The starting design was a 118-residue nanobody set against a secretion system C-terminal sorting domain-containing protein from the Bacteroidota/Chlorobiota group, with all three CDRs lying on a patch of strands and adjoining loops.

Target: MISSKHRNNQPEIPEKFSLKQNYPNPFNPITLIQFDIPKSGMVKLYIFDVTGRMIDVLVNEELSVGTYEYSFNAGELPSGVYFYKLESDGQKITKKMVLNK

Starting nanobody: EVQLVESGGGLVQAGGSLRLSCAASGSIFNLDLRRWYRQAPGKQRELVASITDGGYTKYVDSVKGRFTISRDNAENTLYLQMNSLKPEDTAVYYCWDLLYGPNTRDYWGQGTQVTVSS

Co-folded model of the target and the binder:
């Protein structure tokens, strides 16, 4: 089962486009990915495996300014290294996460 | 430009089966992530199933064990096998494809109606 959720319940405006390290890490099978969007616009959050193949898209929508948290459920994916990539306003950040079943 | 055309919808009795197809055409041979969505009357569109280029699948809980997503990359076709259909599965079903690259794009089909009678 894939589960995701998002929040924009903070009155503060983030200063920078940022992507936090997932928590927990290593994870099994669910982890949380937090990020800041300082400018409203199209936001994309992708999951890739080590070969660069796309595993999932957690976010592909317009988001307002704010701080967001989405869950990723790896489900039946094998243990290993995965990458998550945040894209918005021409900016991109990629981080690594470790699935340890 | 990718164009997506769904087919295989129709009227079926509860407990029956249908197989939906989504043919992808255009200048693109491989699509990275492919999904089925559905929209029942008066409801928001919801994800039903997704499949990666590598074959990993995910499903919404309400269809697990009954629906199977698959793809035929040689024919650029996405399938949804729907077994043990229930009246609550009545909806317009849409295919969705993502092409990841320097200019990432997503694409939607126009939808196919599935109606499950009690």
């Amino acid at each position: 089962m894939i589960s995701s959720k998002h929040r924009n319940n903070q009155p503060e405006i983030p200063e920078k486009f940022s992507l936090k390290q997932n928590y927990p890490n290593p994870f099994n099978p669910i982890t949380l990915i937090q990020f800041d969007i300082p400018k409203s616009g199209m936001v994309k959050l992708y999951i890739f495996d080590v070969t660069g193949r796309m595993i999932d898209v957690l976010v592909n929508e317009e988001l307002s300014v704010g701080t967001y948290e989405y869950s990723f459920n790896a489900g039946e994916l094998p243990s290993g290294v995965y990458f998550y990539k945040l894209e918005s306003d021409g900016q991109k950040i990629t981080k690594k996460m470790v699935l340890n079943k | 430009e990718v164009q997506l055309v769904e087919s295989g919808g129709g009227l079926v009795q509860a407990g029956g089966s249908l197989r939906l197809s989504c043919a992808a055409s255009g200048s693109i041979f491989n699509l990275d992530l492919r999904r089925w969505y559905r929209q029942a009357p008066g409801k928001q569109r919801e994800l039903v199933a997704s499949i990666t280029d590598g074959g990993y699948t995910k499903y919404v809980d309400s269809v697990k064990g009954r629906f199977t997503i698959s793809r035929d990359n040689a024919e650029n076709t996405l399938y949804l096998q729907m077994n043990s259909l229930k009246p609550e599965d009545t909806a317009v079903y849409y295919c969705w494809d993502l092409l990841y690259g320097p200019n990432t794009r997503d694409y939607w089909g126009q939808g196919t109606q599935v109606t499950v009678s009690s």

Numbering runs sequentially along each chain, without an antibody scheme. The binder's Arg35 and Lys58 formed salt bridges with target Asp56, while its Leu33, Leu98 and Tyr100 gathered around target Met54. All structures and binding outcomes here were computed, not measured. Each round altered the template, the best design up to that point.

The first round made p.Ser50Leu/p.Asp106Asn in the binder. Ser50 in CDR2 had no regular partner, and Asp106 in CDR3 hydrogen-bonded to target Asn60. Predicted affinity dropped sharply, and the variant could not be placed reliably. Crowding by leucine or loss of the acid could have been responsible.

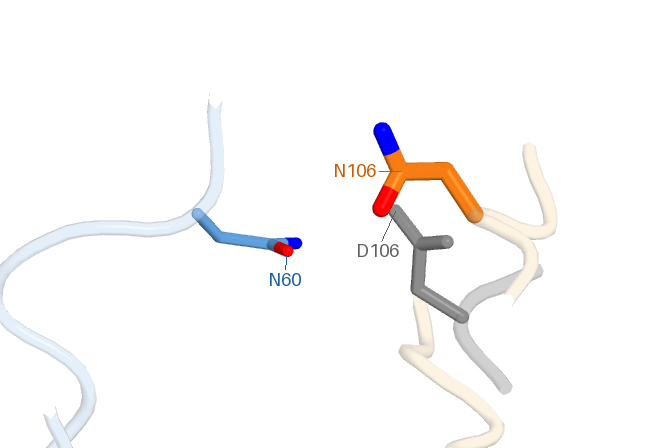
The p.Asp106Asn substitution near target Asn60, overlaid on the template's pose, with the old side chain gray, the new one orange and target residues blue. Throughout, dashed lines are the polar contacts of just the one model drawn; a bond that most other predictions lack is treated as absent in the text.

Next, p.Ser50Phe/p.Tyr59Leu/p.Asp106Val changed the same two binder positions plus Tyr59, which grazed target Met1. This variant was expected to bind far more weakly, and again no trustworthy complex emerged. Valine cannot make the aspartate's hydrogen bond, but the three changes could not be separated.

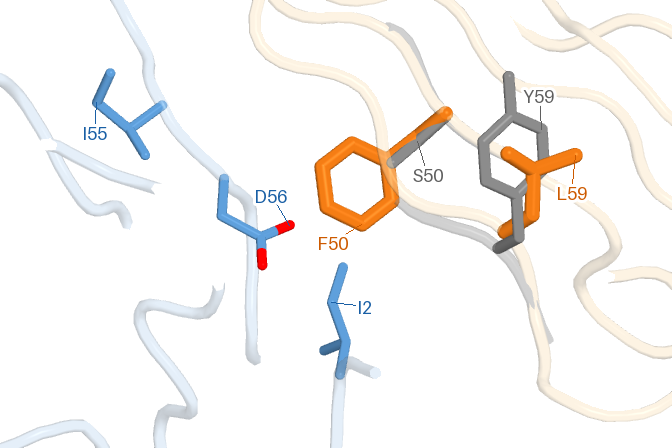
The p.Ser50Phe/p.Tyr59Leu substitutions, overlaid on the template's pose, with target Ile2, Ile55 and Asp56.

In CDR3, p.Thr104Pro/p.Asp106Glu replaced a threonine that brushed target Lys44 and Tyr46, along with the partner of target Asn60. In the model, the pair left the binder much worse at binding, with no dependable pose. The charge was conserved, so glutamate's extra length or proline's backbone constraint may have been at fault.

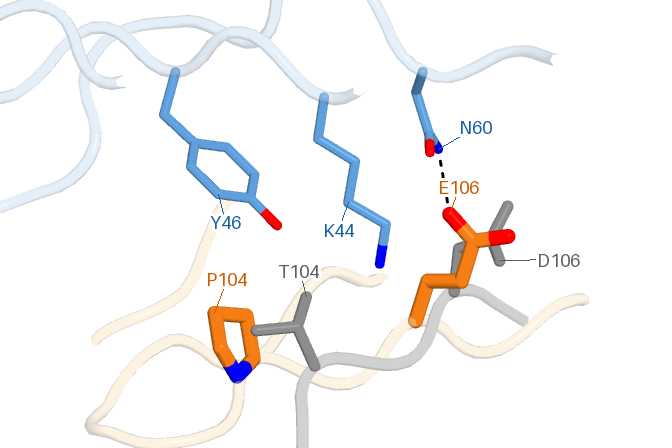
The p.Thr104Pro/p.Asp106Glu substitutions with target Lys44, Tyr46 and Asn60.

The single substitution p.Gly54Val added a side chain where CDR2 just reached target Arg53. It was a neutral change for predicted binding and was not kept. Valine leaned against the arginine, a contact that apparently added little.

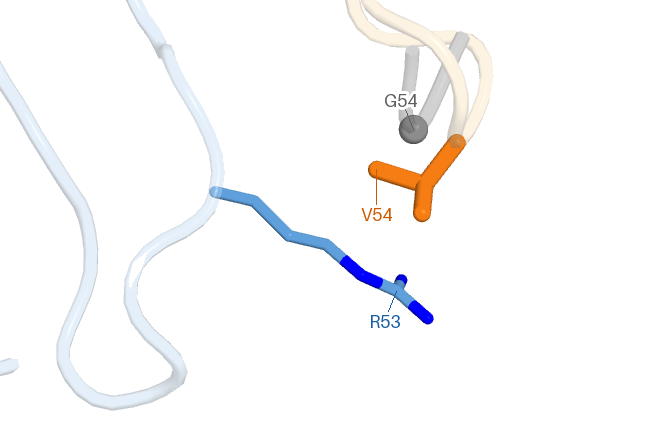
The p.Gly54Val substitution beside target Arg53.

In CDR1, p.Leu31Asn replaced a leucine with no consistent target contact. Relative to the template, it raised predicted affinity greatly and was carried forward. Asn31 hydrogen-bonded to the backbone of target Gly52 and Met54 and rested against target Arg53. Binder Tyr56 also traded its contact with target Pro78 for a hydrogen bond to the Ala74 backbone. A small amide probably suited this loop because it could satisfy exposed backbone groups that leucine could not.

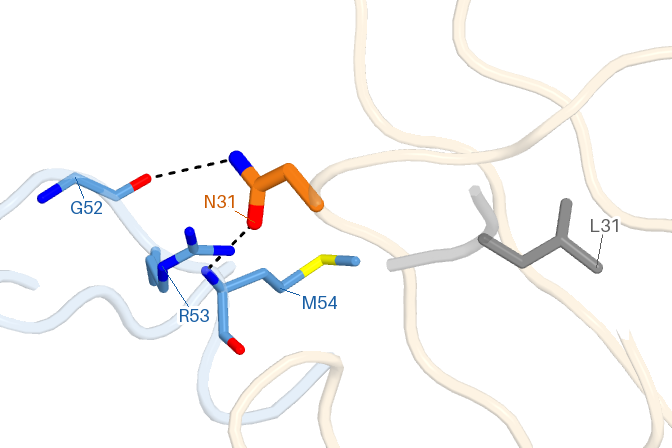
The p.Leu31Asn substitution with target Gly52, Arg53 and Met54, the old binder overlaid on the new pose.

Further along CDR1 came p.Asp32Gln/p.Leu33Ile. Asp32 now only skimmed target Met54, and Leu33 lay on target Asp56 and Val57. The variant performed on par with the template in the prediction and was set aside. Gln32 had no lasting contact, Ile33 met target Met54 and Asp56, and binder Asp53 lost its salt bridge to target Arg53. Both positions seemed to have some latitude.

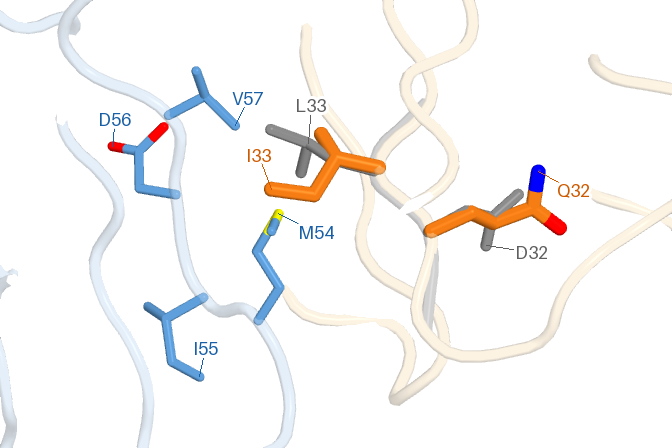
The p.Asp32Gln/p.Leu33Ile substitutions with target Met54, Ile55, Asp56 and Val57.

The pair p.Leu33Val/p.Tyr56His shortened the same leucine and replaced the CDR2 tyrosine that bonded to the target's Ala74 backbone and touched its Glu76 and Leu77. Computed affinity was preserved, and the template stayed. Val33 contacted target Met54 and Val57, while His56 kept only Leu77. A smaller aromatic ring appeared adequate, perhaps helped by new contacts from binder Trp96 and Leu98.

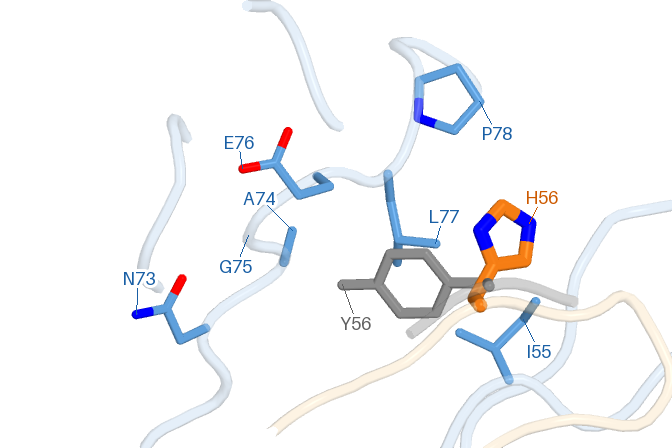
The p.Tyr56His substitution beside target Ala74, Glu76, Leu77 and their neighbours.

At the base of CDR3, p.Trp96Pro removed a tryptophan that lightly touched target Asn60. Expected affinity fell steeply, and the model found no convincing placement. So slight a contact hardly explained this; proline may instead have distorted the strand that supports the loop.

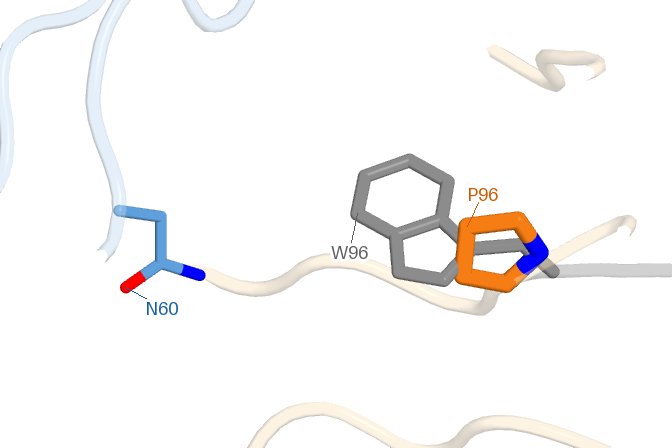
The p.Trp96Pro substitution near target Asn60.

The next round, p.Gly54Val/p.Leu98Phe, paired binder Gly54, now clear of the target, with Leu98, which sat on target Tyr46, Met54 and Val57. The modelled binder bound better and became the template. Val54 met target Arg53, and Phe98 extended the leucine's footprint to target Lys44 and Asn60, although binder Tyr56 and Tyr100 lost hydrogen bonds. Valine alone had been neutral on an earlier template, so the ring's broader coverage was a plausible but unproven cause.

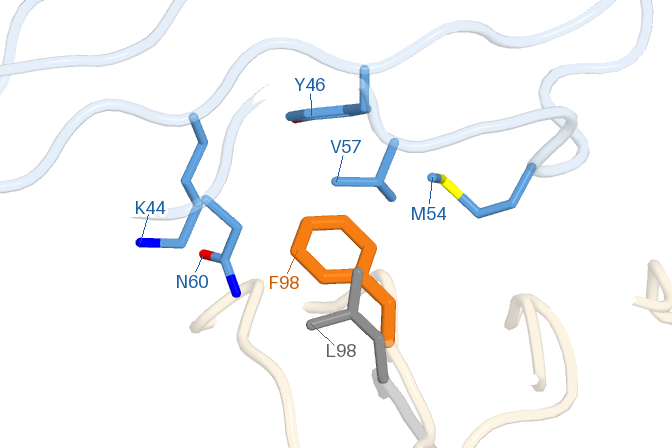
The p.Leu98Phe substitution with target Lys44, Tyr46, Met54, Val57 and Asn60.

With p.Tyr56Met/p.Asp106Val, the binder exchanged a ring lying on target Leu77 and Pro78, and the acid bonded to target Asn60. This was a large setback for predicted binding. Met56 held only Leu77, and Val106 scarcely reached Asn60. Either loss might have mattered, and a new hydrogen bond from binder Thr104 to target Lys44 did not compensate.

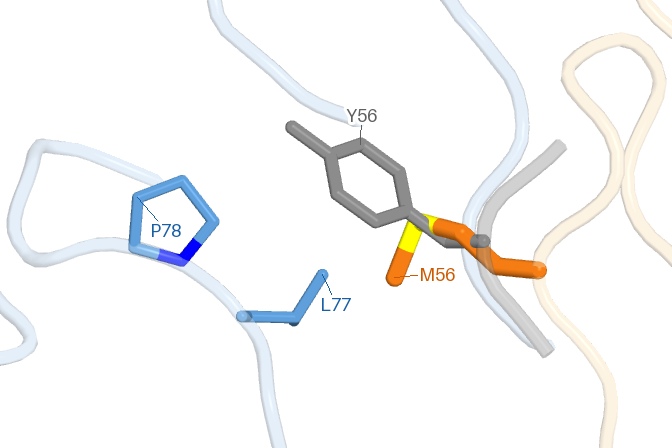
The p.Tyr56Met substitution with target Leu77 and Pro78.

Then p.Leu33Val/p.Leu99Ile changed the leucine on target Asp56 and Val57 and a CDR3 leucine with no stable contact. Together they raised computed affinity and were adopted. Val33 added target Met54 to the old contacts, while Ile99 stayed off the target. The backbone of binder Thr104 bonded to target Lys44, and binder Tyr100 left target Tyr46. The loops may have settled more favorably, but neither substitution was tested alone.

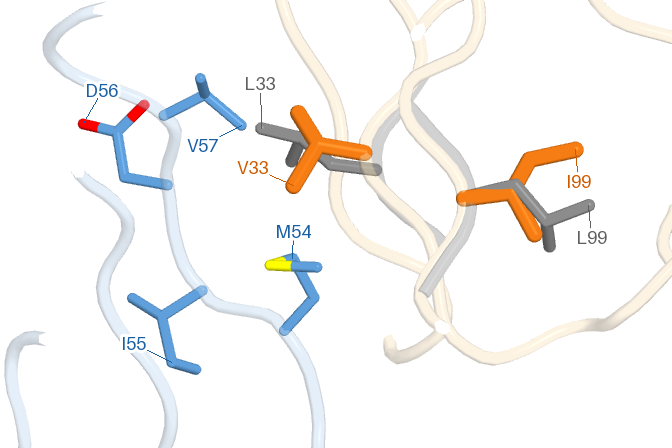
The p.Leu33Val/p.Leu99Ile substitutions with target Met54, Ile55, Asp56 and Val57.

The triple p.Phe29Ser/p.Thr52Ser/p.Phe98Ile touched every CDR. Phe29 had no steady partner, Thr52 lay against target Ile55, and Phe98 spanned target Lys44, Tyr46, Met54, Val57 and Asn60. The variant was predicted to outperform the template and replaced it. Ser29 remained free, Ser52 kept Ile55, and Ile98 retained only Val57. The pose shifted, bringing binder Tyr56 onto target Ile55 and Asp56, where it took over binder Lys58's hydrogen bond to the target's Asn73 backbone. This reseating may have outweighed the lost ring contacts, though no one substitution could be credited.

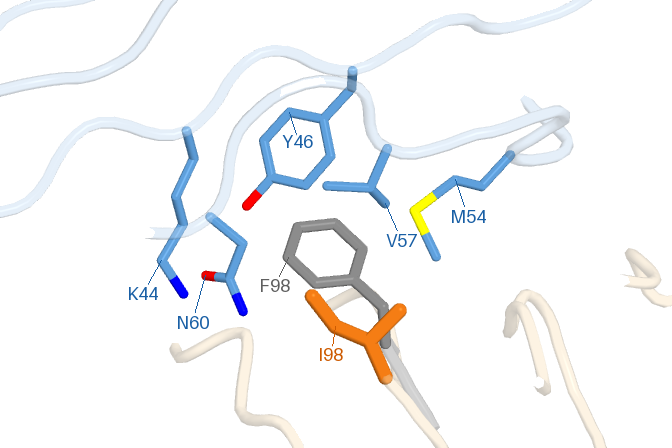
The p.Phe98Ile substitution with target Lys44, Tyr46, Met54, Val57 and Asn60.

In p.Asn30Gly/p.Tyr56Asp, binder Asn30 had only glanced off target Arg53, whereas Tyr56 engaged target Ile55, Asp56, Asn73, Ala74 and Leu77. Predicted affinity plunged, and the binder's position became uncertain. Aspartate would have put a negative charge near target Asp56 and uncovered nonpolar surface, though glycine may also have loosened CDR1.

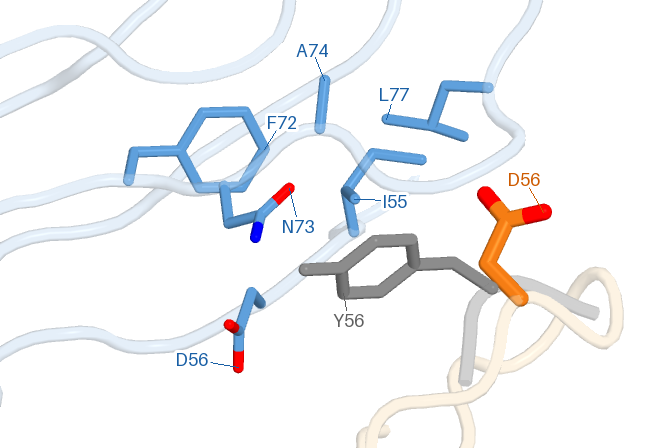
The p.Tyr56Asp substitution, overlaid on the template's pose, with target Ile55, Asp56, Asn73, Ala74 and Leu77.

In CDR2, p.Asp53Phe replaced the binder's salt-bridge partner for target Arg53. Expected affinity held steady, and the aspartate was retained. Phe53 made only a faint contact with the arginine, suggesting that the bridge contributed little, as is common for solvent-exposed ion pairs.

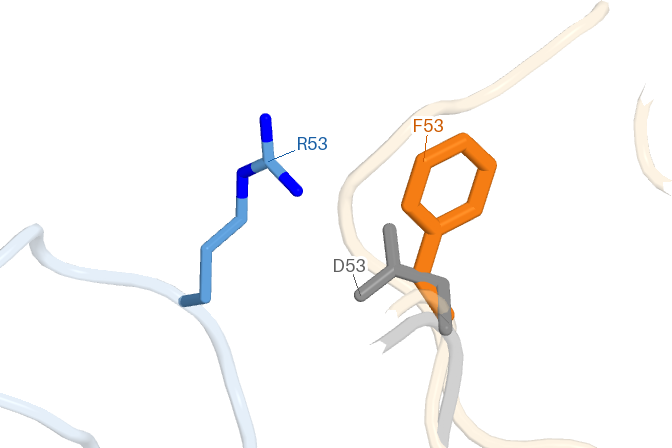
The p.Asp53Phe substitution beside target Arg53.

With p.Asn31Asp, an acid replaced the CDR1 amide that bonded to the target's Gly52 and Met54 backbone and lay against its Arg53. In the model, this left the binder far worse at binding. Asp31 kept the Arg53 contact and the Met54 bond but lost Gly52. The likely reason is that a carboxylate cannot donate a hydrogen bond to a backbone carbonyl.

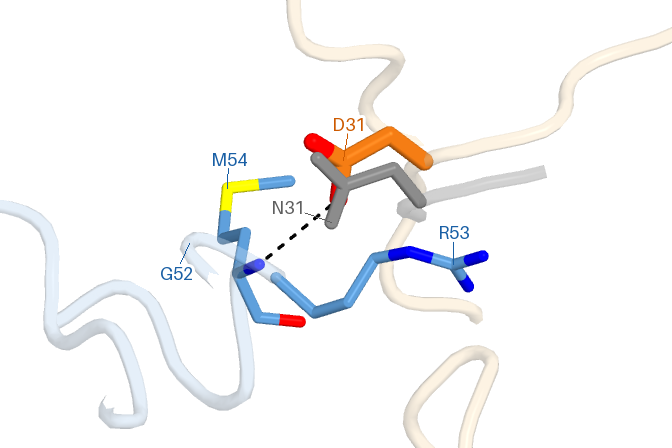
The p.Asn31Asp substitution with target Gly52, Arg53 and Met54.

The pair p.Arg35Leu/p.Lys58Ser replaced both binder residues salt-bridged to target Asp56; Arg35 also bonded to the target's Val57 backbone. Predicted binding suffered a major setback, with no credible arrangement of the complex. Covering the target's acid without a countercharge was probably costly, although each residue's share remained unknown.

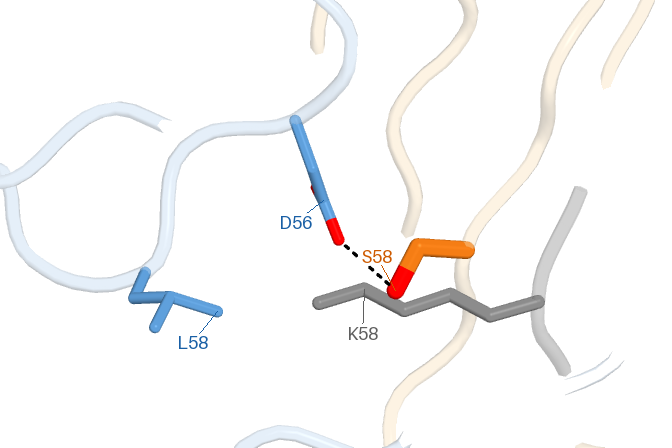
The p.Lys58Ser substitution with target Asp56 and Leu58.

Back in CDR1, p.Asn31Glu put a longer acid in place of the asparagine bonded to the target's Gly52 and Met54 backbone. It lowered computed affinity far below the template's. Glu31 made no persistent contact, and binder Asp53 lost its bridge to target Arg53. Despite that nearby positive charge, the site seemed to prefer a short, neutral hydrogen-bond donor.

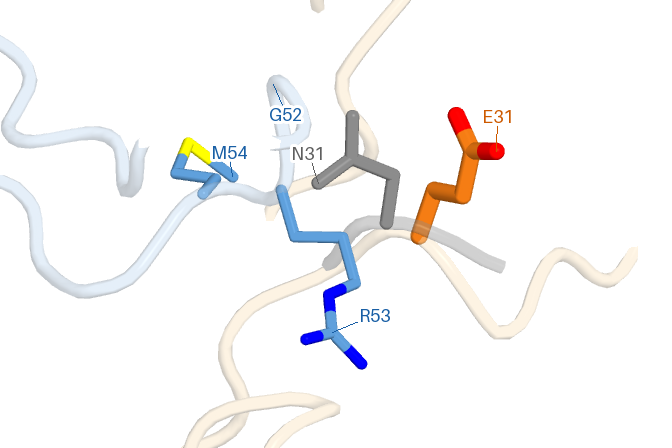
The p.Asn31Glu substitution with target Gly52, Arg53 and Met54.

In CDR2, p.Tyr56Ala/p.Lys58Arg replaced the ring wedged among target Ile55, Asp56, Ala74 and Leu77, and the lysine paired with target Asp56. The variant performed far worse than the template in the prediction. Ala56 hardly reached Leu77, and Arg58 bonded to the target's Asn73 backbone instead of Asp56. Both the vacated space and the missing salt bridge could have contributed.

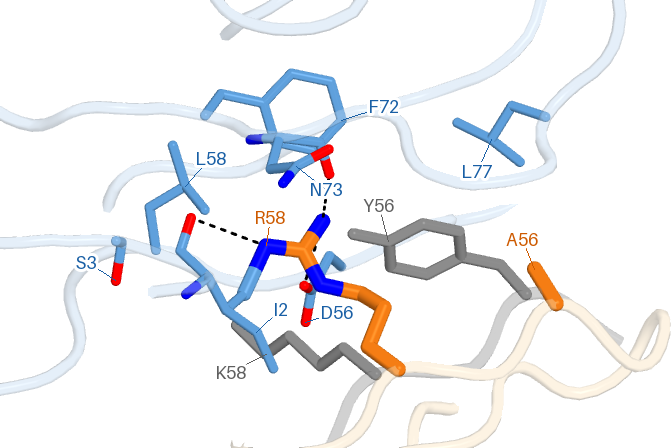
The p.Tyr56Ala/p.Lys58Arg substitutions with target Asp56, Asn73, Leu77 and surrounding residues.

The best design overall came from the twelfth round and carried p.Phe29Ser/p.Leu31Asn/p.Leu33Val/p.Thr52Ser/p.Gly54Val/p.Leu98Ile/p.Leu99Ile relative to the start. It was predicted to bind far better than the starting nanobody, with a confidently modelled interface.

Final nanobody: EVQLVESGGGLVQAGGSLRLSCAASGSISNNDVRRWYRQAPGKQRELVASISDVGYTKYVDSVKGRFTISRDNAENTLYLQMNSLKPEDTAVYYCWDIIYGPNTRDYWGQGTQVTVSS

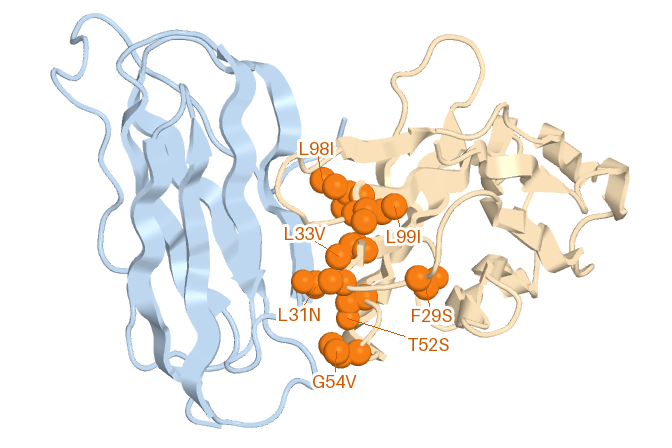
The final complex, with the target pale blue, the binder pale orange and side chains that differ from the start shown as orange spheres.

For this target, the predictions most clearly favored asparagine at binder position 31, bonding to the target's Gly52 and Met54 backbone; leucine and both acids did much worse. They also favored binder Arg35 and Lys58 against target Asp56, an aromatic ring at binder position 56 beside target Leu77, and binder Asp106 facing target Asn60, although these were only ever changed alongside other residues. Binder positions 33 and 98 accepted several hydrophobic side chains around target Met54 and Val57, while the salt bridge from binder Asp53 appeared dispensable. Binder Tyr100, on target Tyr46, Phe48, Met54 and Lys85, was never varied. The models argued against an acid at binder position 31, proline at 96 and, less certainly, proline at 104, bulk at 50, a non-aromatic residue at 56 or removal of the positive charges around target Asp56.